Recognition of a Halococcus protein by a minibinder

The target was a carboxypeptidase regulatory-like domain-containing protein from Halococcus, possibly a single domain of it. The site consisted mainly of β-strands and their adjoining loops, and a 93-residue minibinder was modelled against it.

Target sequence: MVLIIGHTAAADVAVSPTSKEAPVSDHPGQRSLDVEVSSDGEALDNTAVTIINDKTKDQVFSGFTDSAGQVNVTLPQGKYTVVAQGKSKQTNLNKDQTVGFELNGDERPKG

Starting binder sequence: ELKFKFSENEDLDEEVVKSLKEVFSKVKSLRSFDFTPNKDGSRILVTILVDDEADAEEVKKIFERNSDRFWVEIVKIDSGYLVIVISPRKKAA

Computed backbone of the complex, before any changes:
């Protein structure tokens, strides 16, 4: 076996090759996870966010915040690590959750 | 041995491809990786999860010596070490 599954395009599909599809109901299997990123009280767009399932170690989301400084995903309930650039927080997604990050200006790349 | 073809449907910059090939060749505890362009394609995010700090430091060194424009950060998490690379894309609009 000489290949791993990798993507040559945007990998924001948020699905590992072995993952199961998640229903979009508000039933116990699915929860909303909203990530908010700000600096000095202002929303930071275009800021890298990664979400990792703590049990499987899969990267279930990788991407950038929108113009409101947010990432909004729906995931199976469970424990996740959310990384906003150089900071991380764990959350137990047993209900809809919001995870907020306040970054200083040096923690975000300007390109 | 892991092999991955980077050029087929993708406009990844040469220094990103070179760095990923070196990581795959030298770093033994790679758990996962991903890469994601931002919405306007002006940047690419590369995220590499490894088991130990030494491998994370090696990933960081590989990227940093291939370009001074990479932003590279190592974040320790319960699952291991996440190496975050953000690069401007030369082909962005």

All structures and binding outcomes were computed rather than measured, with each outcome judged from a predicted interface. Every substitution was made in the binder, and each variant was built on and compared with the best design so far, called the reference.

Binding by the variant carrying Pro37Leu, Thr47Ala, Ile84Gln and Ile86Val was predicted to surpass that of the starting design. On the binder's fourth strand, Ile84 had packed against target Gln85, whereas Gln84 hydrogen-bonded to that residue's backbone and to target Thr50, suggesting that a polar group suited this spot. Ala47 gave up side-chain hydrogen bonds but kept a backbone bond to target Gln59, and Val86 traded target Ala48 for Phe64. All four substitutions entered the reference, their separate contributions unresolved.

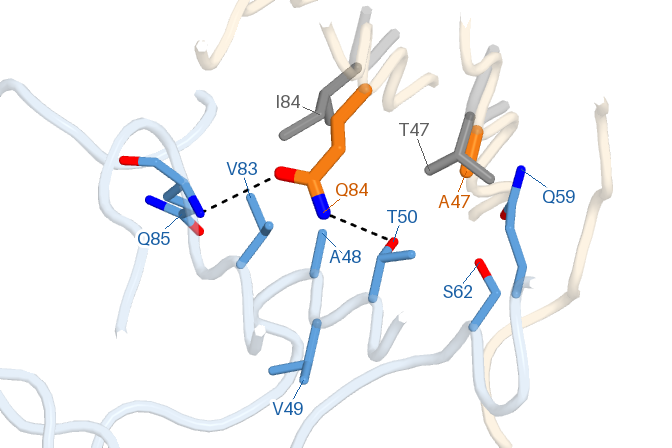
Ile84Gln and Thr47Ala near target Thr50, Gln59 and Gln85, with old side chains gray, new ones orange and target residues blue. Each close-up shows one of several predicted models, with close polar atoms joined by dashes; the description keeps to bonds found in a majority of the models.

When Thr36Ala, Ile44Val, Asp78Glu and Gln84Glu were introduced, predicted binding stayed about the same. Glu84 kept the hydrogen bond to target Thr50 but lost the one to Gln85, while binder Asp34 gained a bond to target Ser62. These changes may have balanced, and the reference was retained.

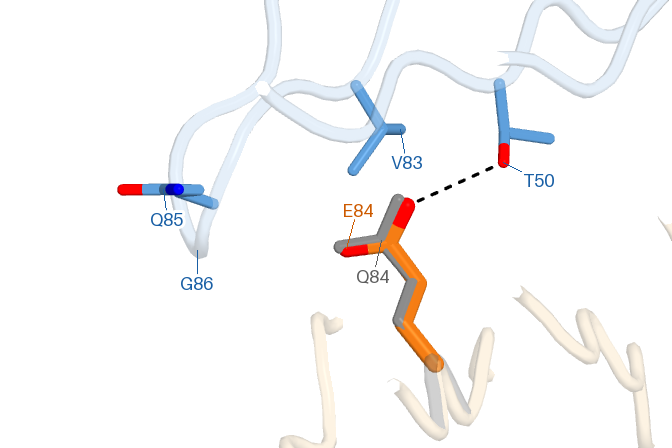
Gln84Glu near target Thr50 and Gln85, with the old binder laid onto the new pose.

Computed affinity after Ala47Arg, Ile48Ser, Glu73Leu and Asp78His stood far below that of the reference. Arg47 added hydrogen bonds to target Gln59 and Ser62, but His78 lost the loop's bond to target Gln90. Ile48 had scarcely reached the target, so replacing it with serine may instead have weakened the binder's own core.

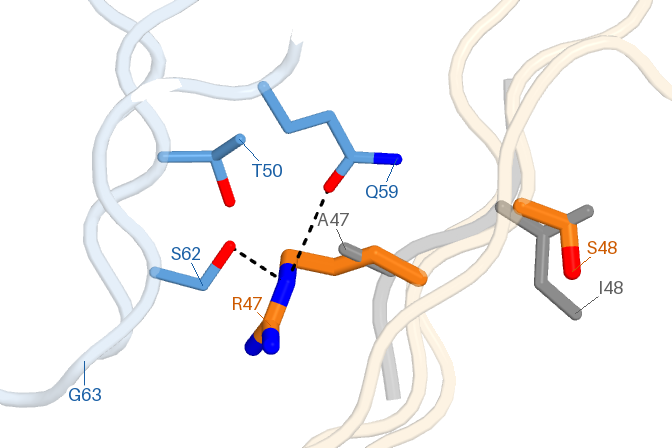
Ala47Arg and Ile48Ser near target Thr50, Gln59 and Ser62.

With Leu37Tyr, Trp71Ser, Ser79Gln and Gln84Tyr applied, modelled binding went down sharply. Serine could not replace the tryptophan's packing against target Gln85 and Pro109, and Tyr84 lost the hydrogen bond to target Thr50. Either loss could have outweighed the new bonds from Gln79 to target Asp54 and Thr81.

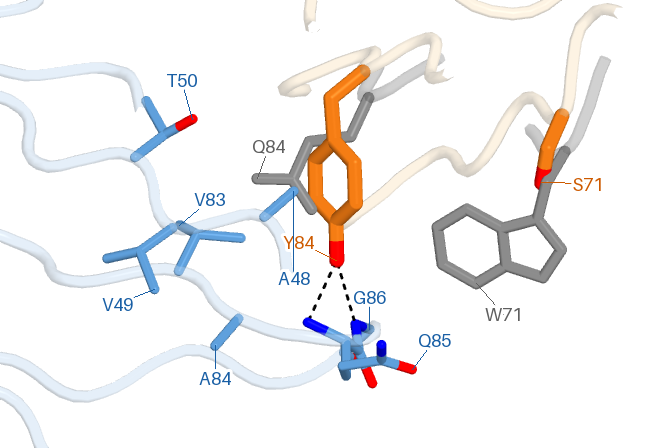
Gln84Tyr and Trp71Ser near target Ala48, Thr50, Val83 and Gln85.

In the presence of Ala47Pro and Gln84Glu, predicted binding appeared unaffected. Pro47 preserved the backbone bond to target Gln59 and packed on Thr50, while Glu84 turned to target Val83 and the Gly86 backbone. Binder Trp71 lost its packing here too, so that contact seemed dispensable in some settings. The reference was unchanged.

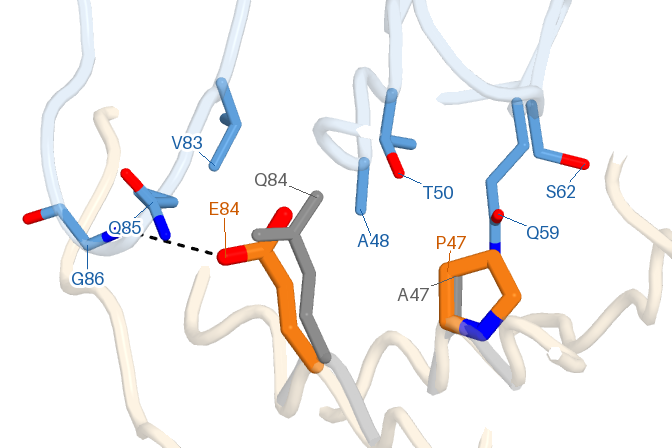
Gln84Glu and Ala47Pro near target Thr50, Gln59, Val83 and Gly86.

Setting Lys5Ser, Ser32Ala, Val75Phe and Gln84Ile against the reference gave the reference a large predicted advantage. Ala32 could not form the serine's hydrogen bond to target Gln59, and Ile84 forfeited those to target Thr50 and Gln85. Phe75 spread over more of the target, but the binder shifted and its Ala47 lost the backbone bond to target Gln59. Broader packing apparently did not make up for the missing polar contacts.

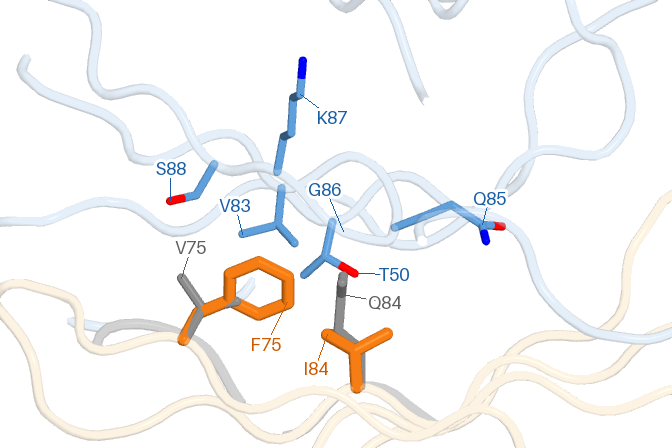
Val75Phe and Gln84Ile near target Thr50, Val83, Gln85 and Ser88, with the old binder laid onto the new pose.

Binding by the Asn38Tyr and Lys76Ile variant was predicted to trail that of the reference by a wide margin. In the loop after the binder's first strand, Tyr38 still packed on target Phe64 but lost the hydrogen bond to Asn46. The pose moved, and binder Trp71 and Glu73 lost their packing. Position 76 only grazed the target either way, making the loss of asparagine the likelier cause.

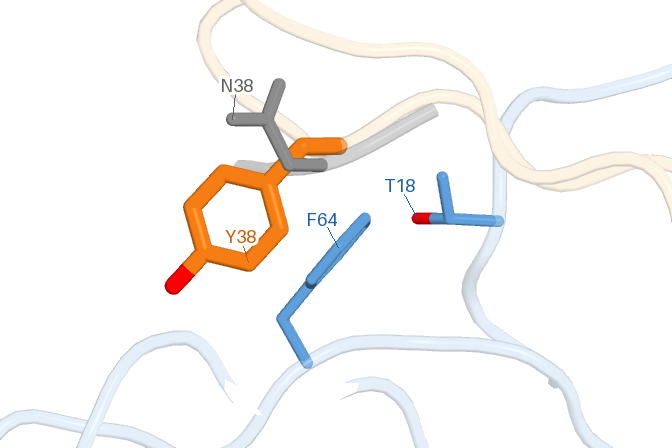
Asn38Tyr near target Thr18 and Phe64, with the old binder laid onto the new pose.

Once Val27Ala, Thr36Ala, Ser42Arg and Ile77Val were introduced, predicted binding improved. Ala36 kept its packing on target Ser62, Val77 kept that on target Thr81, and positions 27 and 42 made no lasting contact. The binder resettled, with its Asp34 bonding to target Ser62. That bond had also appeared without benefit earlier, so the contacts did not explain the gain. This variant became the reference.

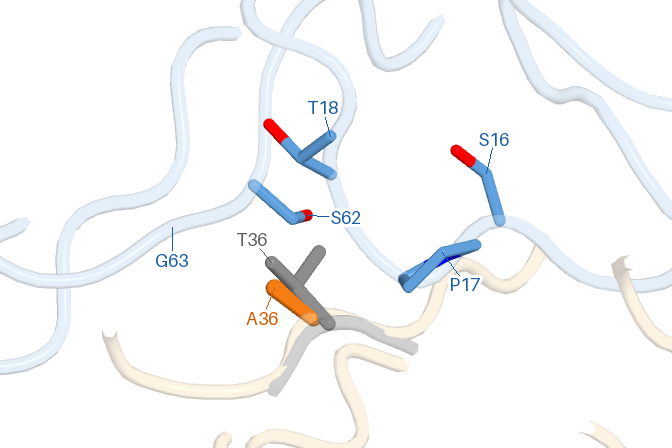
Thr36Ala near target Ser62 and Gly63, with the old binder laid onto the new pose.

Modelled affinity after Ala47Glu and Gln84Tyr stood far below that of the reference. Glu47 hydrogen-bonded to target Thr50 and Ser62 but lost the backbone bond to Gln59. Tyr84 reached the backbone of target Ala48 and Val49, giving up Thr50, and the pose shifted. A partly buried charge or a bulky ring may have cost more than the new bonds returned.

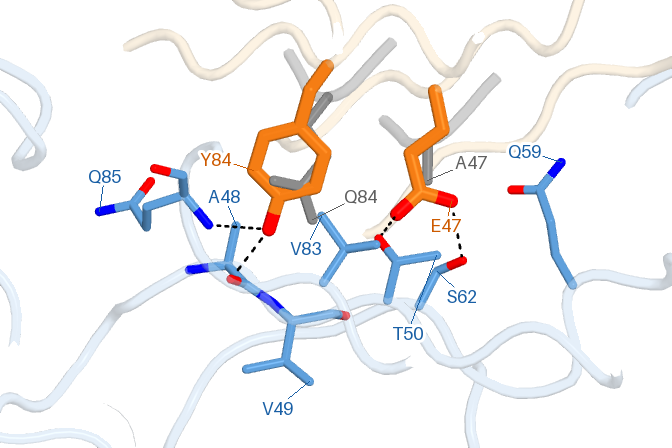
Gln84Tyr and Ala47Glu near target Ala48, Val49, Thr50 and Ser62.

When Arg31Leu, Asp34Arg, Ala36Asp and Lys76His were applied, computed binding stayed flat. Leu31 removed a positive charge near target Lys57 but also most of the packing there. Arg34 exchanged the bond to target Ser62 for bonds to the backbone of Gln59 and Val60, and Asp36 moved onto target Gly63. The first strand seemed to accept alternative arrangements, and the reference stood.

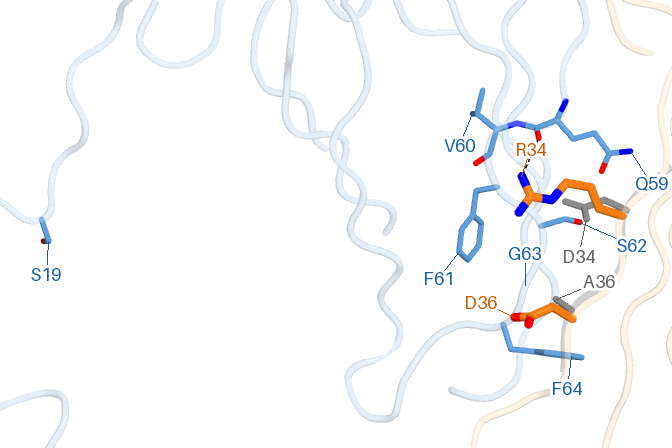
Asp34Arg and Ala36Asp near target Gln59, Val60, Ser62 and Gly63.

In the presence of Leu30Met and Lys76Ser, modelled binding appeared unchanged. Position 30 lay clear of the target, and position 76 merely brushed target Ser88 with either side chain. Neither substitution was kept.

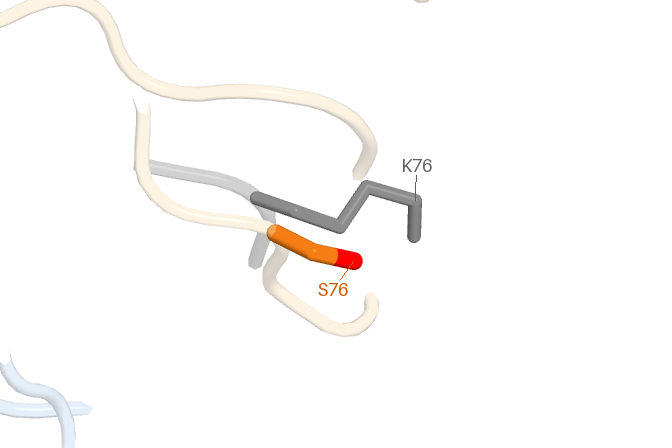
Lys76Ser, with no target residue close enough to be drawn.

Comparing Phe33Ile and Ser79Ala with the reference gave the predicted advantage to the variant. Ile33 on the first strand lightly touched target Ile5 as well as Gln59, and Ala79 packed on target Lys57 as serine had. The pose adjusted, and binder Gln84 gained a bond to the backbone of target Gly86, so the benefit may have been indirect. Both substitutions were carried into a new reference.

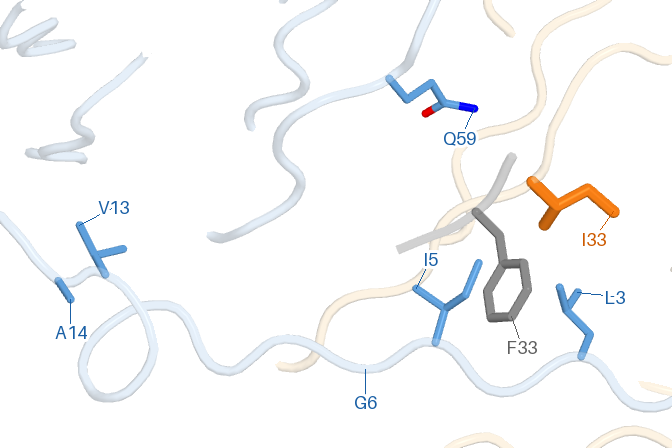
Phe33Ile near target Leu3, Ile5 and Gln59.

Predicted binding by the variant with Arg31Phe, Leu37Phe, Leu49Ile and Val86Leu resembled that of the reference. Leu86 added packing on target Ala48 and Ile49 reached target Ile52, but binder Ser32 and Gln84 lost bonds to target Gln59 and Val83, respectively. The exchange was apparently even and was not adopted.

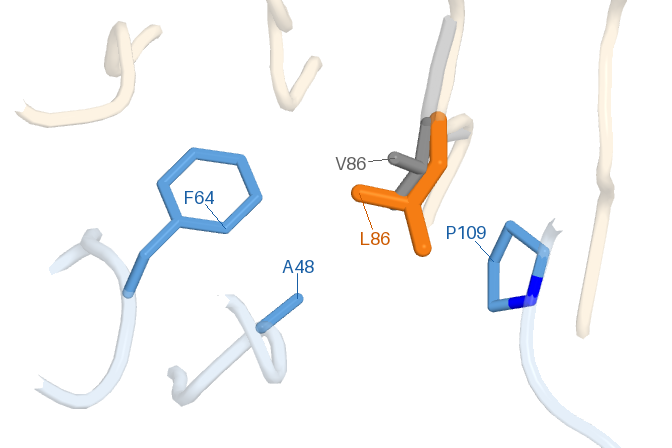
Val86Leu near target Ala48, Phe64 and Pro109, with the old binder laid onto the new pose.

When Ser32Glu, Asp34Tyr, Phe35Asn and Trp71Met were introduced, predicted binding weakened greatly, and the binder could not be placed reliably. The original residues had hydrogen-bonded to target Gln59 and Ser62 and packed on its Leu3, Gln85 and Pro109. Altering so many supports together plausibly undid the interface, though no single cause could be identified.

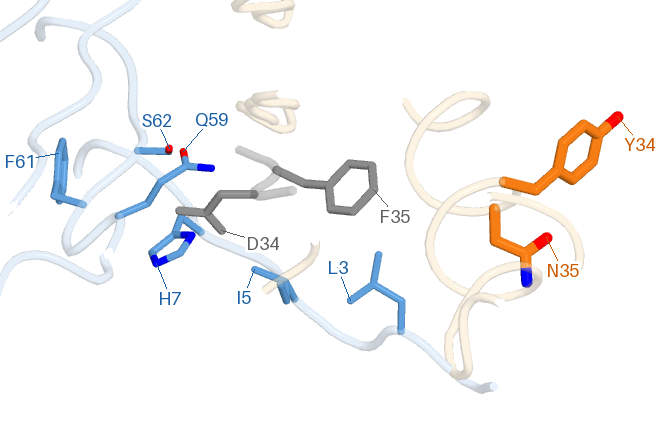
Asp34Tyr and Phe35Asn near target Leu3, Gln59 and Ser62, with the variant laid onto the earlier design's pose.

Expected affinity after Leu37Ile and Ala79Val stood level with that of the reference. Val79 extended its packing from target Lys57 to Asp54, while binder Gln84 lost its bonds to target Val83 and Gly86. Position 37 remained marginal, and the reference was kept.

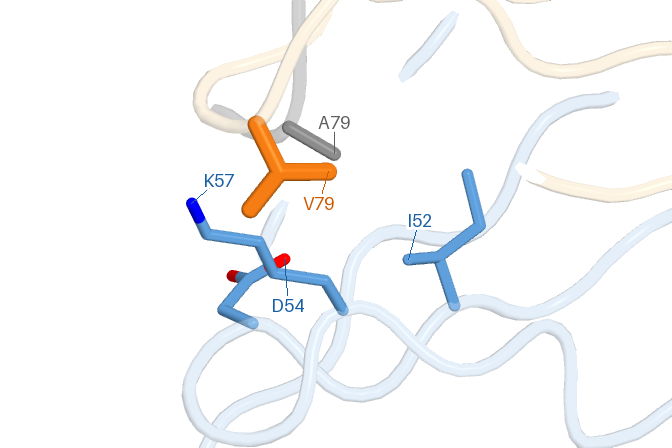
Ala79Val near target Ile52, Asp54 and Lys57.

With Leu2Gln, Lys3Tyr, Phe6Glu and Leu37Phe applied, predicted binding held steady. The binder's N-terminal segment lost its packing on target Met1 and its backbone bond to target Leu3, suggesting that this contact between chain ends contributed little. The reference remained in place.

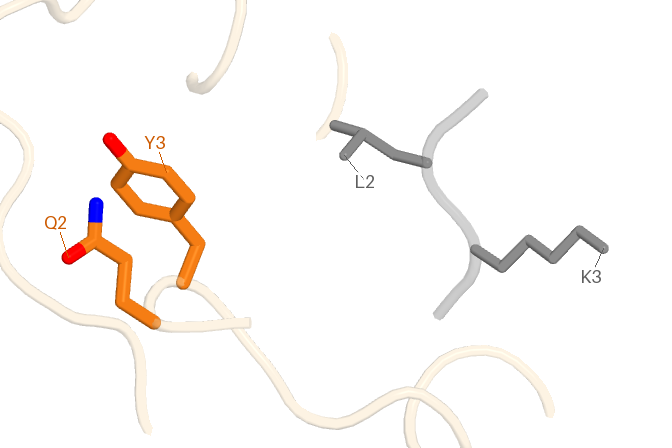
Leu2Gln and Lys3Tyr, with the old binder laid onto the new pose and no target residue close enough to be drawn.

In the presence of Val75Lys and Leu82Ile, computed binding appeared much as before. Ile82 covered the same target residues as leucine, Thr50, Ile52 and Val83. Lys75 still packed on target Val83, probably through the nonpolar stem of its side chain, and exchanged target Gly86 for Ser88. Neither was retained.

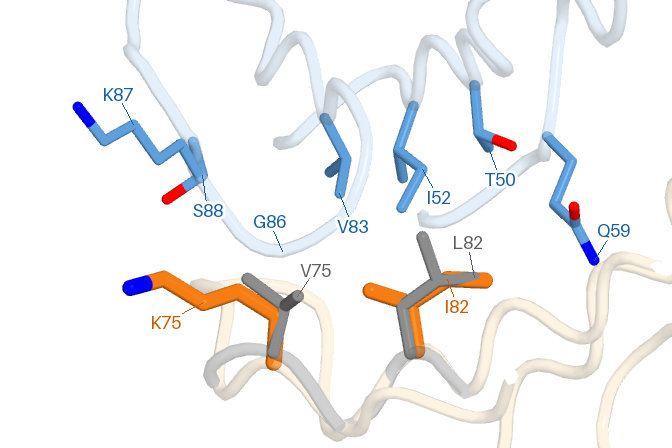
Leu82Ile and Val75Lys near target Thr50, Ile52, Val83 and Ser88.

Weighing Phe4Tyr, Phe6Tyr, Phe24Gln and Ala47Thr against the reference produced a predicted tie. Thr47 restored side-chain bonds to target Gln59 and Ser62, while Tyr4 lost contact with target Leu3 and binder Leu49 with target Gln59. Threonine and alanine thus both seemed acceptable at position 47, and the reference was kept.

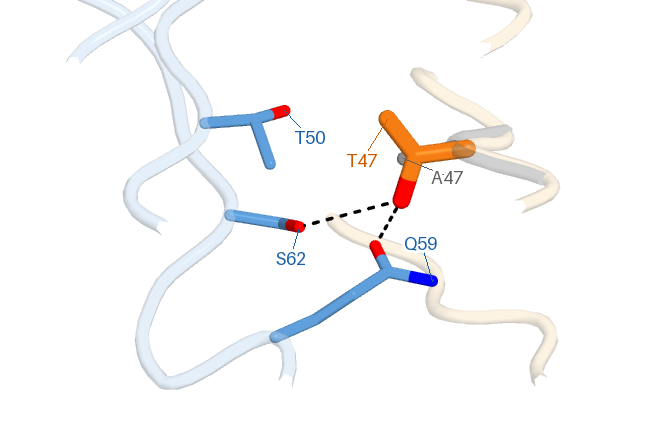
Ala47Thr near target Thr50, Gln59 and Ser62.

The best design overall was the reference established by Phe33Ile and Ser79Ala, which also carried Val27Ala, Thr36Ala, Pro37Leu, Ser42Arg, Thr47Ala, Ile77Val, Ile84Gln and Ile86Val. It was predicted to bind far better than the starting design, with a confidently modelled interface.

Final binder sequence: ELKFKFSENEDLDEEVVKSLKEVFSKAKSLRSIDFALNKDGRRILVAILVDDEADAEEVKKIFERNSDRFWVEIVKVDAGYLVQVVSPRKKAA

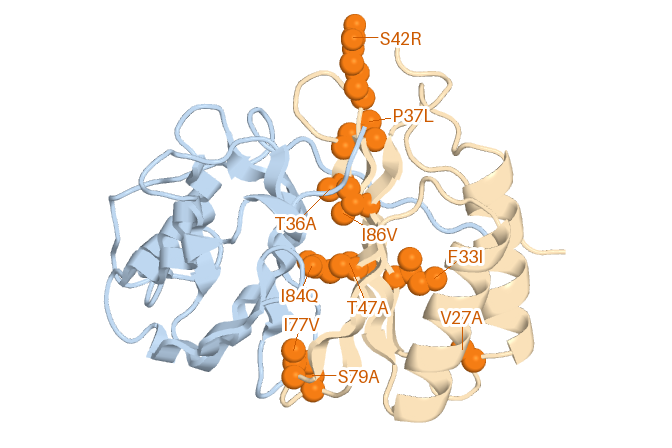
The final complex, with the target pale blue, the binder pale orange and side chains that differ from the start shown as orange spheres.

Taken together, the predictions favored a binder sheet that combined modest aliphatic packing with well-placed hydrogen bonds. Binder position 84 suited glutamine, which reached target Thr50 and the backbone from Val83 to Gly86, and glutamate was tolerated. Position 47 suited a compact, uncharged residue that preserved the backbone bond to target Gln59. Binder Ser32, Asn38 and Asp78 supplied polar links to target Gln59, Asn46 and Gln90, respectively. Leucine or isoleucine at binder position 82 covered target Thr50, Ile52 and Val83, while valine or leucine at 86 met target Phe64 and Pro109. Binder Trp71 seemed safest left in place, whereas the N-terminal segment and position 37 were permissive.

The predictions disfavored variants with tyrosine or isoleucine at binder position 84, a long charged residue at 47, tyrosine at 38, or combined changes to Ser32, Asp34, Phe35 and Trp71. None of these substitutions was tested alone, so individual blame remained an inference. Larger side chains repeatedly added contacts without improving predicted binding, and the favored designs kept the central polar links intact.